Side-chain recognition between a nanobody and a Nif11 domain

Target, a Nif11 domain-containing protein from Desulfovibrionaceae: MSIDDALAYMKRMREDPAFRTQVQALHDGDDQDAAWAFVKEQGYEFNFSEFLQAQQEDMESLTLATPQ

Starting nanobody: QVQLVESGGGVVQPGRSLRLSCAASGSSFIIYVMGWYRQAPGKQRELVASIIVAFGSTNYADSVKGRFTISRDNSKNTMYLQMNSLKPEDTAVYYCYASASSSSELSFLLPEDYWGQGTQVTVSS

Computed backbone of the complex, before any changes:
């Protein structure tokens, strides 16, 4: 489990539409644990606290995005 | 979904203070992190301050440390930026940002980015 794994997950979700679609589909199913299990299987291990910290750190990367 | 509305911008003299507000509204959402960005003419947008909503953990750009304070009132879903000792280089459009998801789906793995429309802050004599 690590903040670095959470950051890598966020990068993958941004860069890989197929991956994002699959995570969304598993999340939309009846089993909340399915999306977590898939994300872990893909090599991303983090907890809720680590994900929140990663989101705060990832805010530095949003300086290149254009507001819509 | 989440809508962010900024207020509190204006024109002030150097050394004065302003307080920006960002009200978050919408149905059935959880906000994970919030923050303020700013963009001056001809410059890249920069992160000014951030807060992890659940923990209250804050972070600041070096250029504003000691002068700006980010805070949040959970009862109103409103974030604030207290800007003290304002300088001309603080002149910019300030944008509210939030990362949030629908609370009805426990979707913290799938947060989305939300932006306000911006509020102008001008610091000049």
């Amino acid at each position: 489990m690590s903040i670095d794994d959470a950051l890598a997950y966020m990068k993958r979700m941004r860069e890989d539409p197929a991956f994002r679609t699959q995570v969304q589909a598993l999340h939309d199913g009846d089993d909340q644990d399915a999306a977590w299990a898939f994300v872990k299987e893909q090599g991303y291990e983090f907890n809720f606290s680590e994900f929140l910290q990663a989101q705060q750190e990832d805010m530095e990367s949003l300086t290149l995005a254009t507001p819509q | 979904q989440v809508q962010l509305v900024e207020s509190g911008g204006g024109v002030v003299q150097p050394g004065r203070s302003l307080r920006l507000s960002c009200a978050a509204s919408g149905s059935s959402f959880i906000i994970y992190v919030m923050g303020w960005y700013r963009q001056a003419p001809g410059k890249q947008r920069e992160l000014v301050a951030s807060i992890i909503v659940a923990f209250g953990s804050t972070n600041y750009a070096d250029s504003v440390k000691g002068r700006f304070t980010i805070s949040r009132d959970n009862s109103k879903n409103t974030m604030y930026l207290q800007m003290n000792s304002l300088k001309p280089e603080d002149t910019a459009v300030y944008y509210c940002y939030a990362s949030a998801s629908s609370s009805s789906e426990l979707s913290f793995l799938l947060p989305e980015d939300y932006w306000g429309q911006g509020t102008q802050v001008t610091v000049s004599s």

The site was largely helical. The target's F48 to L62 stretch faced all three CDRs and part of the framework, while CDR3 also reached target Y9, H27 and W36. Residues are numbered sequentially along each chain, not by an antibody scheme. All structures and binding effects were computed, and none was tested experimentally.

1. A54->E + E105->P. In CDR2, A54 grazed target L52; in CDR3, the E105 backbone hydrogen-bonded to target H27. The predicted consequence was stronger binding, and this mutant became the current lead. E54 packed against L52, while P105 kept the backbone bond and added packing on target Q32. Either the extra contact or a stiffer loop may have helped.

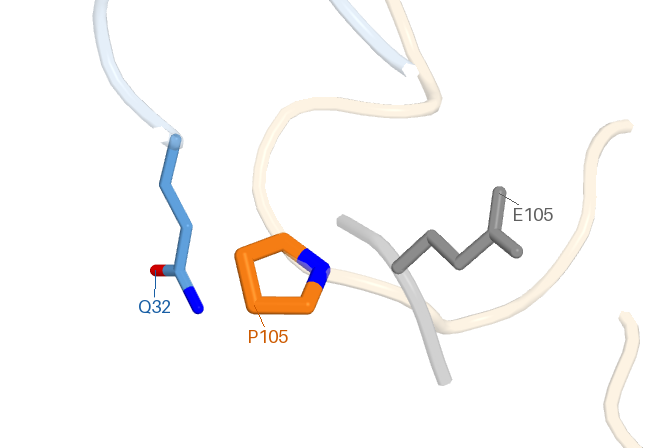
E105->P near target Q32, with the old binder laid onto the new pose (old side chain gray, new orange, target residues blue). The close-ups each come from a single predicted structure, whose polar contacts are dashed; a bond that most other predictions lack is treated as absent in the text.

2. F55->Y + S107->G. F55 in CDR2 lay against target S49 and L52, and S107 in CDR3 hydrogen-bonded to target H27. The pair likely made a tighter binder and was carried forward as the current lead. Y55 hydrogen-bonded to S49 while staying on L52. G107 almost lost touch with H27, but binder S104 took up that bond and E112 gained a salt bridge to target R20, suggesting that the loop had resettled.

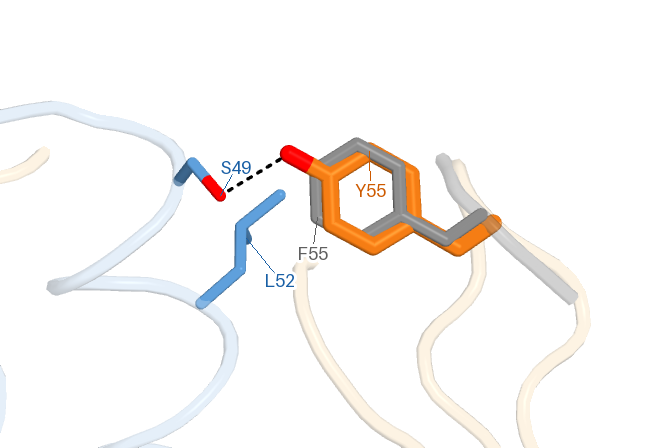
F55->Y beside target S49 and L52.

3. S57->I + L106->P. The backbone of S57 in CDR2 bonded to target Q56, and L106 in CDR3 rested on target W36. Introducing both brought a steep decline in predicted binding. No reliable pose emerged, leaving the cause open, although proline may have distorted CDR3.

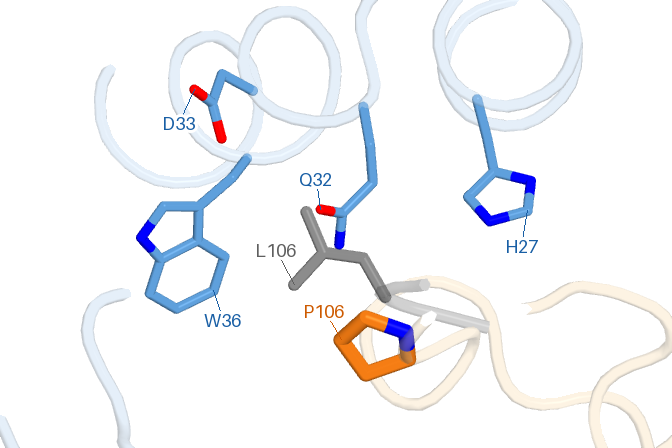
L106->P with target H27, Q32, D33 and W36.

4. Y97->N + D113->E. In CDR3, Y97 covered target M59 and L62, and D113 formed a salt bridge with target R14. The modelled result was weakened binding. N97 only brushed M59, and E113 lay near the like-charged target D58 instead of pairing with R14. Lost nonpolar contact and repulsion were both plausible costs.

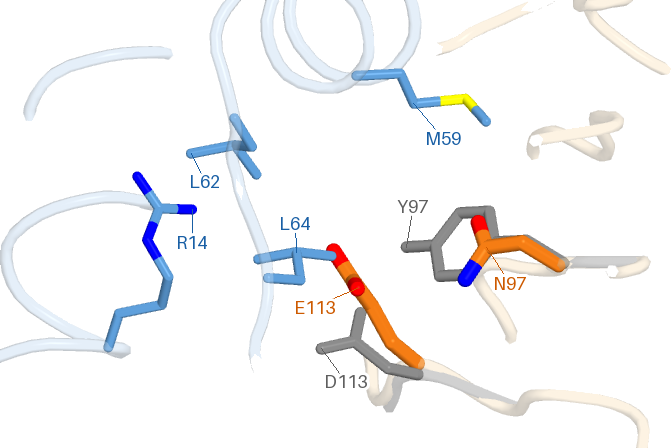
Y97->N + D113->E with target R14, M59, L62 and L64.

5. S99->Y + L109->V. In CDR3, S99 hydrogen-bonded to target Q55; L109 packed among target Y9, A35 and W36, with a backbone bond to Y9. This mutant likely bound far more loosely than the current lead. Y99 exchanged its hydrogen bond for packing on target M10, R14 and Q55. V109 kept the backbone bond but packed only on W36, perhaps too short to fill the pocket.

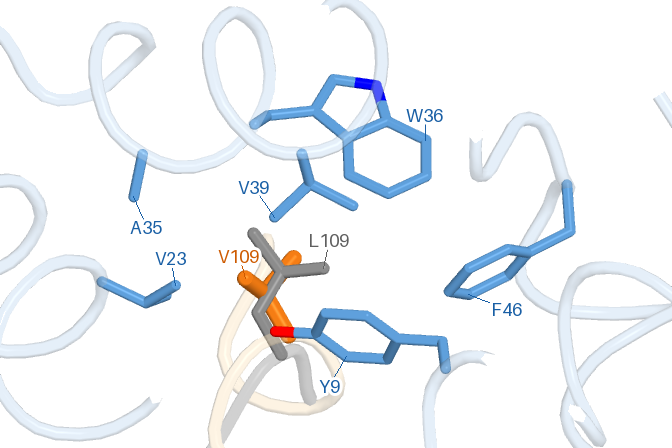
L109->V among target Y9, A35, W36 and neighbors.

6. I52->L + P111->G. Binder I52, in CDR2, touched target L52 and Q56, and the P111 backbone in CDR3 bonded to target R20. With both introduced, predicted binding fell sharply. The new leucine lost Q56, while G111 retained the bond. Such modest contact changes hardly explained the fall; glycine may have loosened a loop that proline had braced.

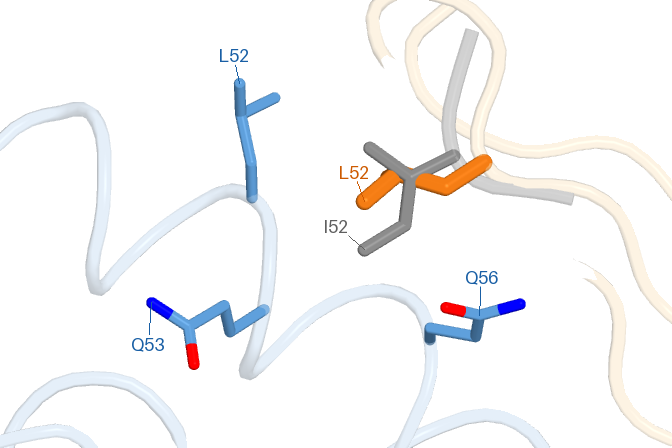
Binder I52->L with target L52, Q53 and Q56.

7. Y97->D + L110->S. Y97 lay over target M59 and L62, and L110 in CDR3 over target R20, V23, Q24 and H27. The computed consequence was greatly weakened binding. The complex could not be modelled with confidence, possibly because small polar groups replaced nonpolar bulk at separate patches.

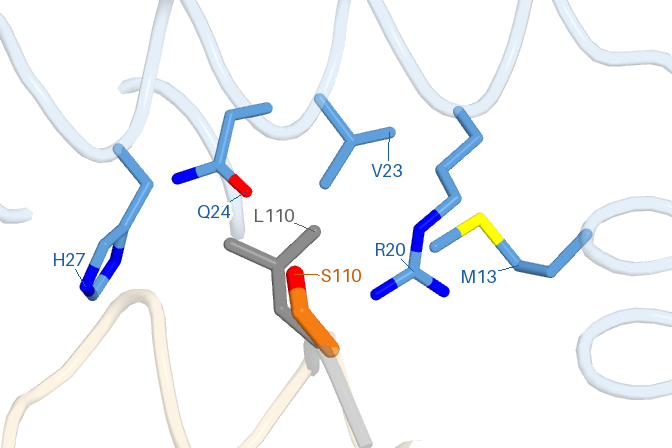
L110->S laid onto the earlier design's pose, with target R20, V23, Q24 and H27.

8. Y32->I + F108->W. Y32 in CDR1 contacted target F48, F51 and L52, while F108 in CDR3 shared F48 and F51. The substitutions likely gave a looser binder. I32 left that cluster for target Q55. W108 additionally reached target F46, but binder L109 lost target A35, so the larger ring may have disturbed its neighbor.

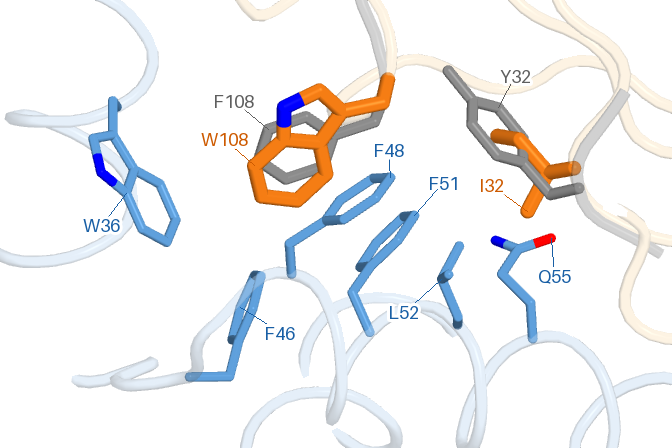
Y32->I + F108->W with target F46, F48, F51, L52 and Q55.

9. Y32->W + P111->N. Y32 sat on target F48, F51 and L52, and P111 made its backbone bond to target R20. Introducing the pair caused a large decline in predicted binding. Yet W32 kept the same partners, N111 kept the bond and added target F51, and only binder V33 slipped off target Q56. The contacts offered little explanation, though the proline's constraint was again missing.

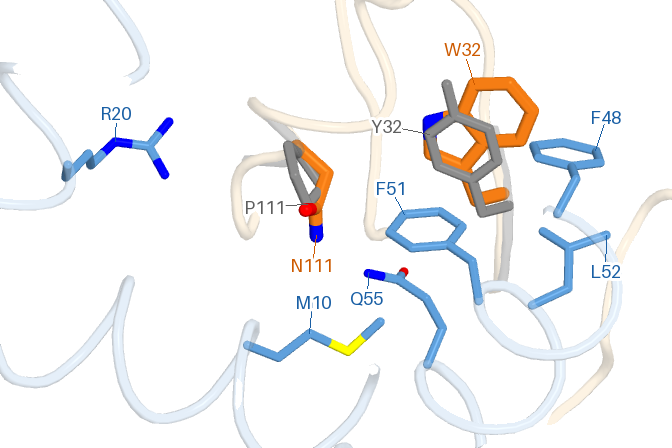
Y32->W + P111->N with target R20, F48, F51 and L52.

10. S50->Y + Y55->N. In CDR2, S50 bonded to target Q56 and touched target M59; Y55 engaged target S49 and L52. The expected effect was weaker binding. Y50 kept its partners, but N55 found no steady contact. Binder V33 and S57 lost Q56, and binder I52 lost target L52, suggesting that CDR2 had been displaced.

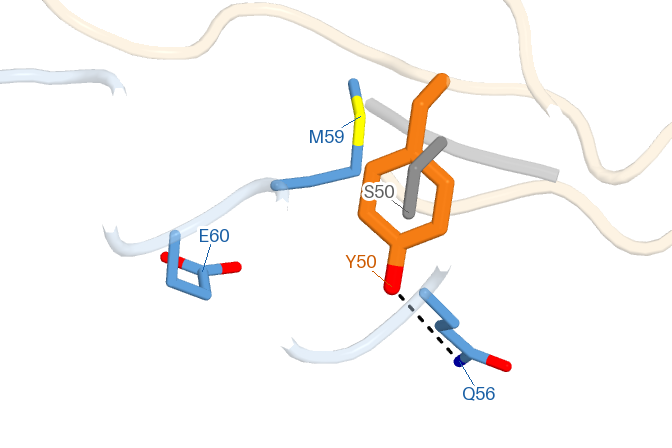
S50->Y with target Q56, M59 and E60.

11. L109->A + P111->I. L109 occupied the target's Y9, A35 and W36 pocket, and P111 bonded to target R20. The mutant was likely a much looser binder than the current lead. A109 retained only its backbone bond to Y9, and I111 traded R20 for target F51 and Q55. An emptied pocket and an altered loop could both have contributed.

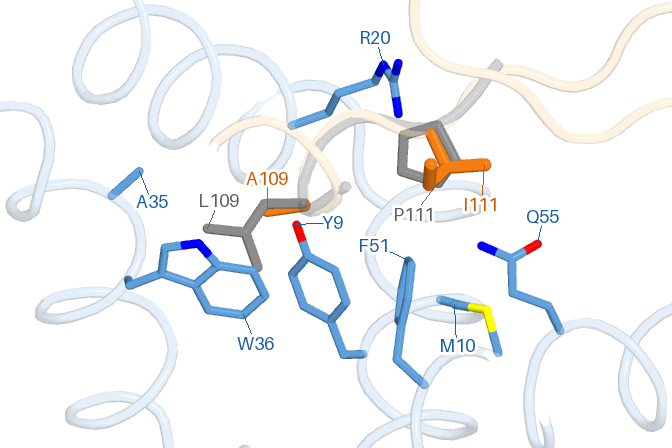
L109->A + P111->I with target Y9, R20, A35, W36, F51 and Q55.

12. Y32->K + N59->L. Y32 packed against target F48, F51 and L52, whereas N59 in CDR2 scarcely reached target Q56. Introducing these produced a severe drop in predicted binding. The pose was too uncertain to interpret, but a charged lysine would presumably suit that nonpolar cluster poorly.

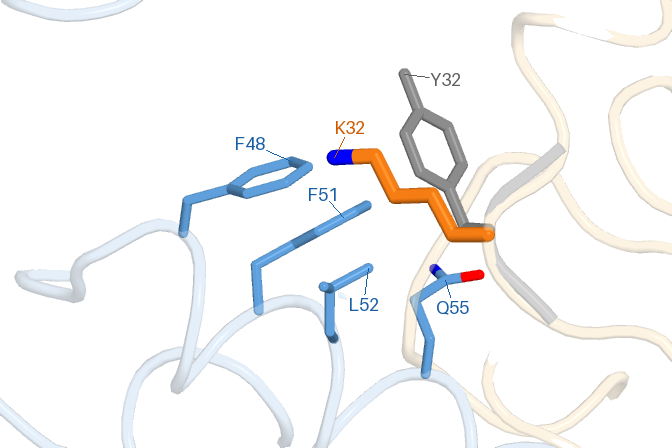
Y32->K laid onto the earlier design's pose, with target F48, F51, L52 and Q55.

13. S50->Y + I52->L. Binder S50 contacted target Q56 and M59, and binder I52 contacted target L52 and Q56. The predicted consequence was weakened binding. Y50 kept the Q56 hydrogen bond, but the new leucine lost target L52, binder V33 lost target Q55 and Q56, and binder L47 lost target E60. As in mutant 10, tyrosine may have crowded its neighbors.

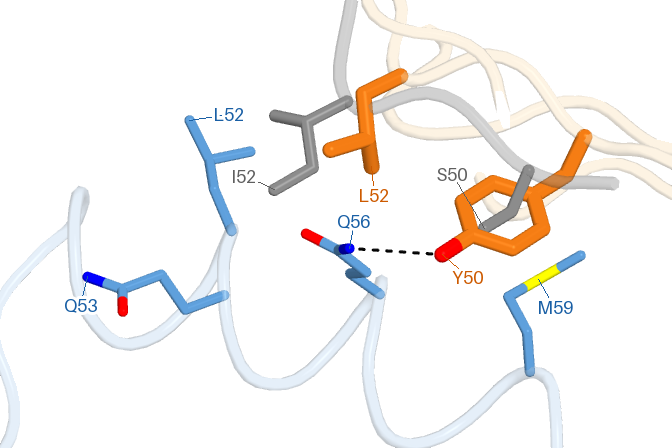
Binder S50->Y + I52->L with target L52, Q53, Q56 and M59.

14. Y32->L + G107->S. Y32 met target F48, F51 and L52, and G107 lay just within reach of target H27. Together the substitutions likely loosened binding. L32 exchanged F51 for target Q55. S107 regained its original H27 bond, but binder S104 lost its own and P111 lost target R20, hinting that glycine had allowed a better loop arrangement.

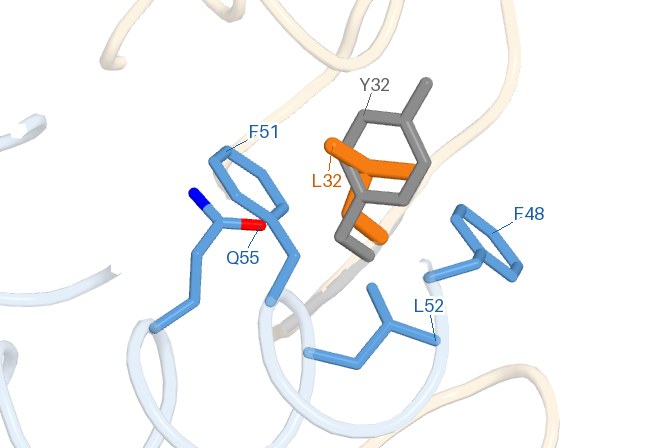
Y32->L with target F48, F51, L52 and Q55.

15. Y55->L + T58->D. Y55 bonded to target S49 and packed on target L52; T58 in CDR2 skimmed target Q56. Introducing both gave essentially no shift in predicted binding, and the current lead was retained. L55 kept L52 without the hydrogen bond, and D58 remained peripheral. That bond thus seemed dispensable, although new framework contacts with target T63 and L64 may have compensated.

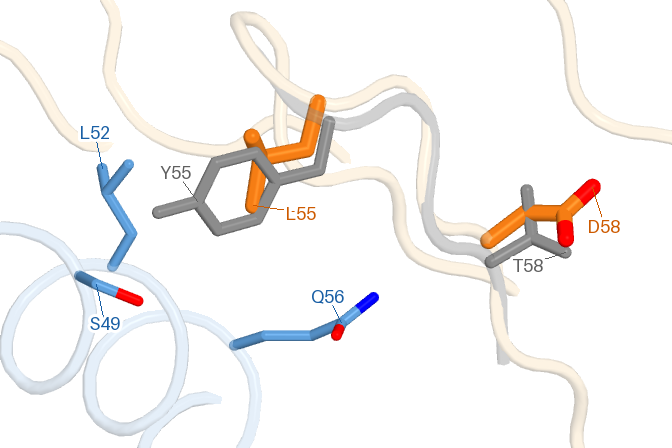
Y55->L + T58->D with target S49, L52 and Q56.

16. Y32->S + Y55->H. Y32 rested on target F48, F51 and L52, and Y55 on L52 with its bond to target S49. The modelled consequence was weaker binding. S32 hydrogen-bonded to target Q55 instead, and H55 hardly touched L52. A polar bond apparently did not repay the lost packing.

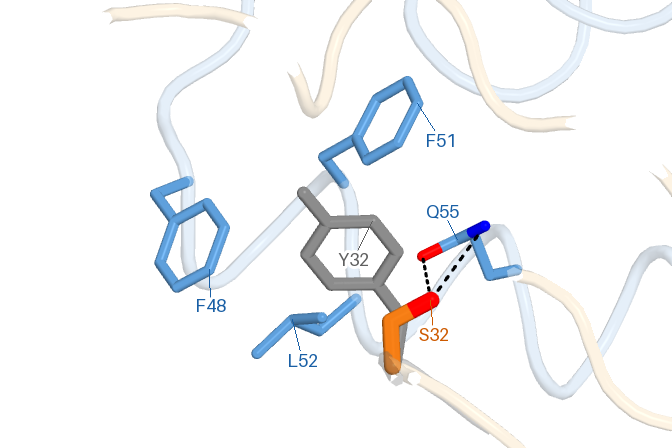
Y32->S with target F48, F51, L52 and Q55.

The best design was mutant 2, carrying A54->E + F55->Y + E105->P + S107->G. Its interface was modelled with confidence, and it was predicted to bind far better than the starting nanobody.

Final sequence: QVQLVESGGGVVQPGRSLRLSCAASGSSFIIYVMGWYRQAPGKQRELVASIIVEYGSTNYADSVKGRFTISRDNSKNTMYLQMNSLKPEDTAVYYCYASASSSSPLGFLLPEDYWGQGTQVTVSS

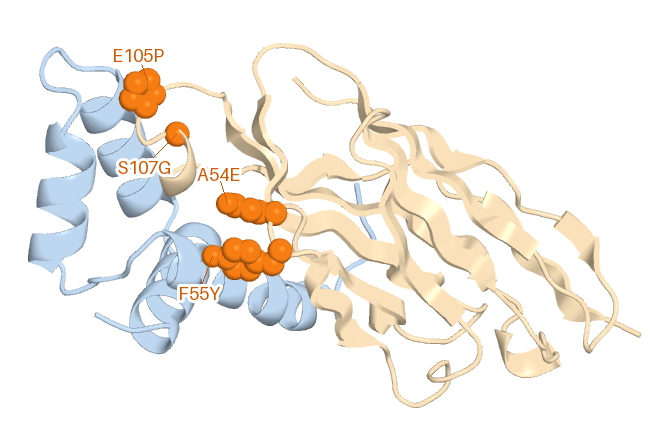
The final complex, with the target pale blue, the binder pale orange and the side chains that differ from the start as orange spheres.

Substitutions always came in pairs, so single-position preferences remained inferences. The predictions favored nonpolar coverage of several target patches: binder Y32 and F108 on F48 and F51, Y97 on M59 and L62, L109 among Y9, A35 and W36, and L110 beside V23 and H27. Target L52 suited binder I52 and a sizeable side chain at 55, with tyrosine and leucine both tolerated.

Around these patches, the models favored small serines at binder 50 and 99, facing target Q56 and Q55, and acidic E112 and D113 against target R20 and R14. CDR3 fared best with P105, G107 and P111. The predictions argued against replacing Y32 or P111, shortening L109, adding bulk at 50, or putting small polar residues on the nonpolar patches.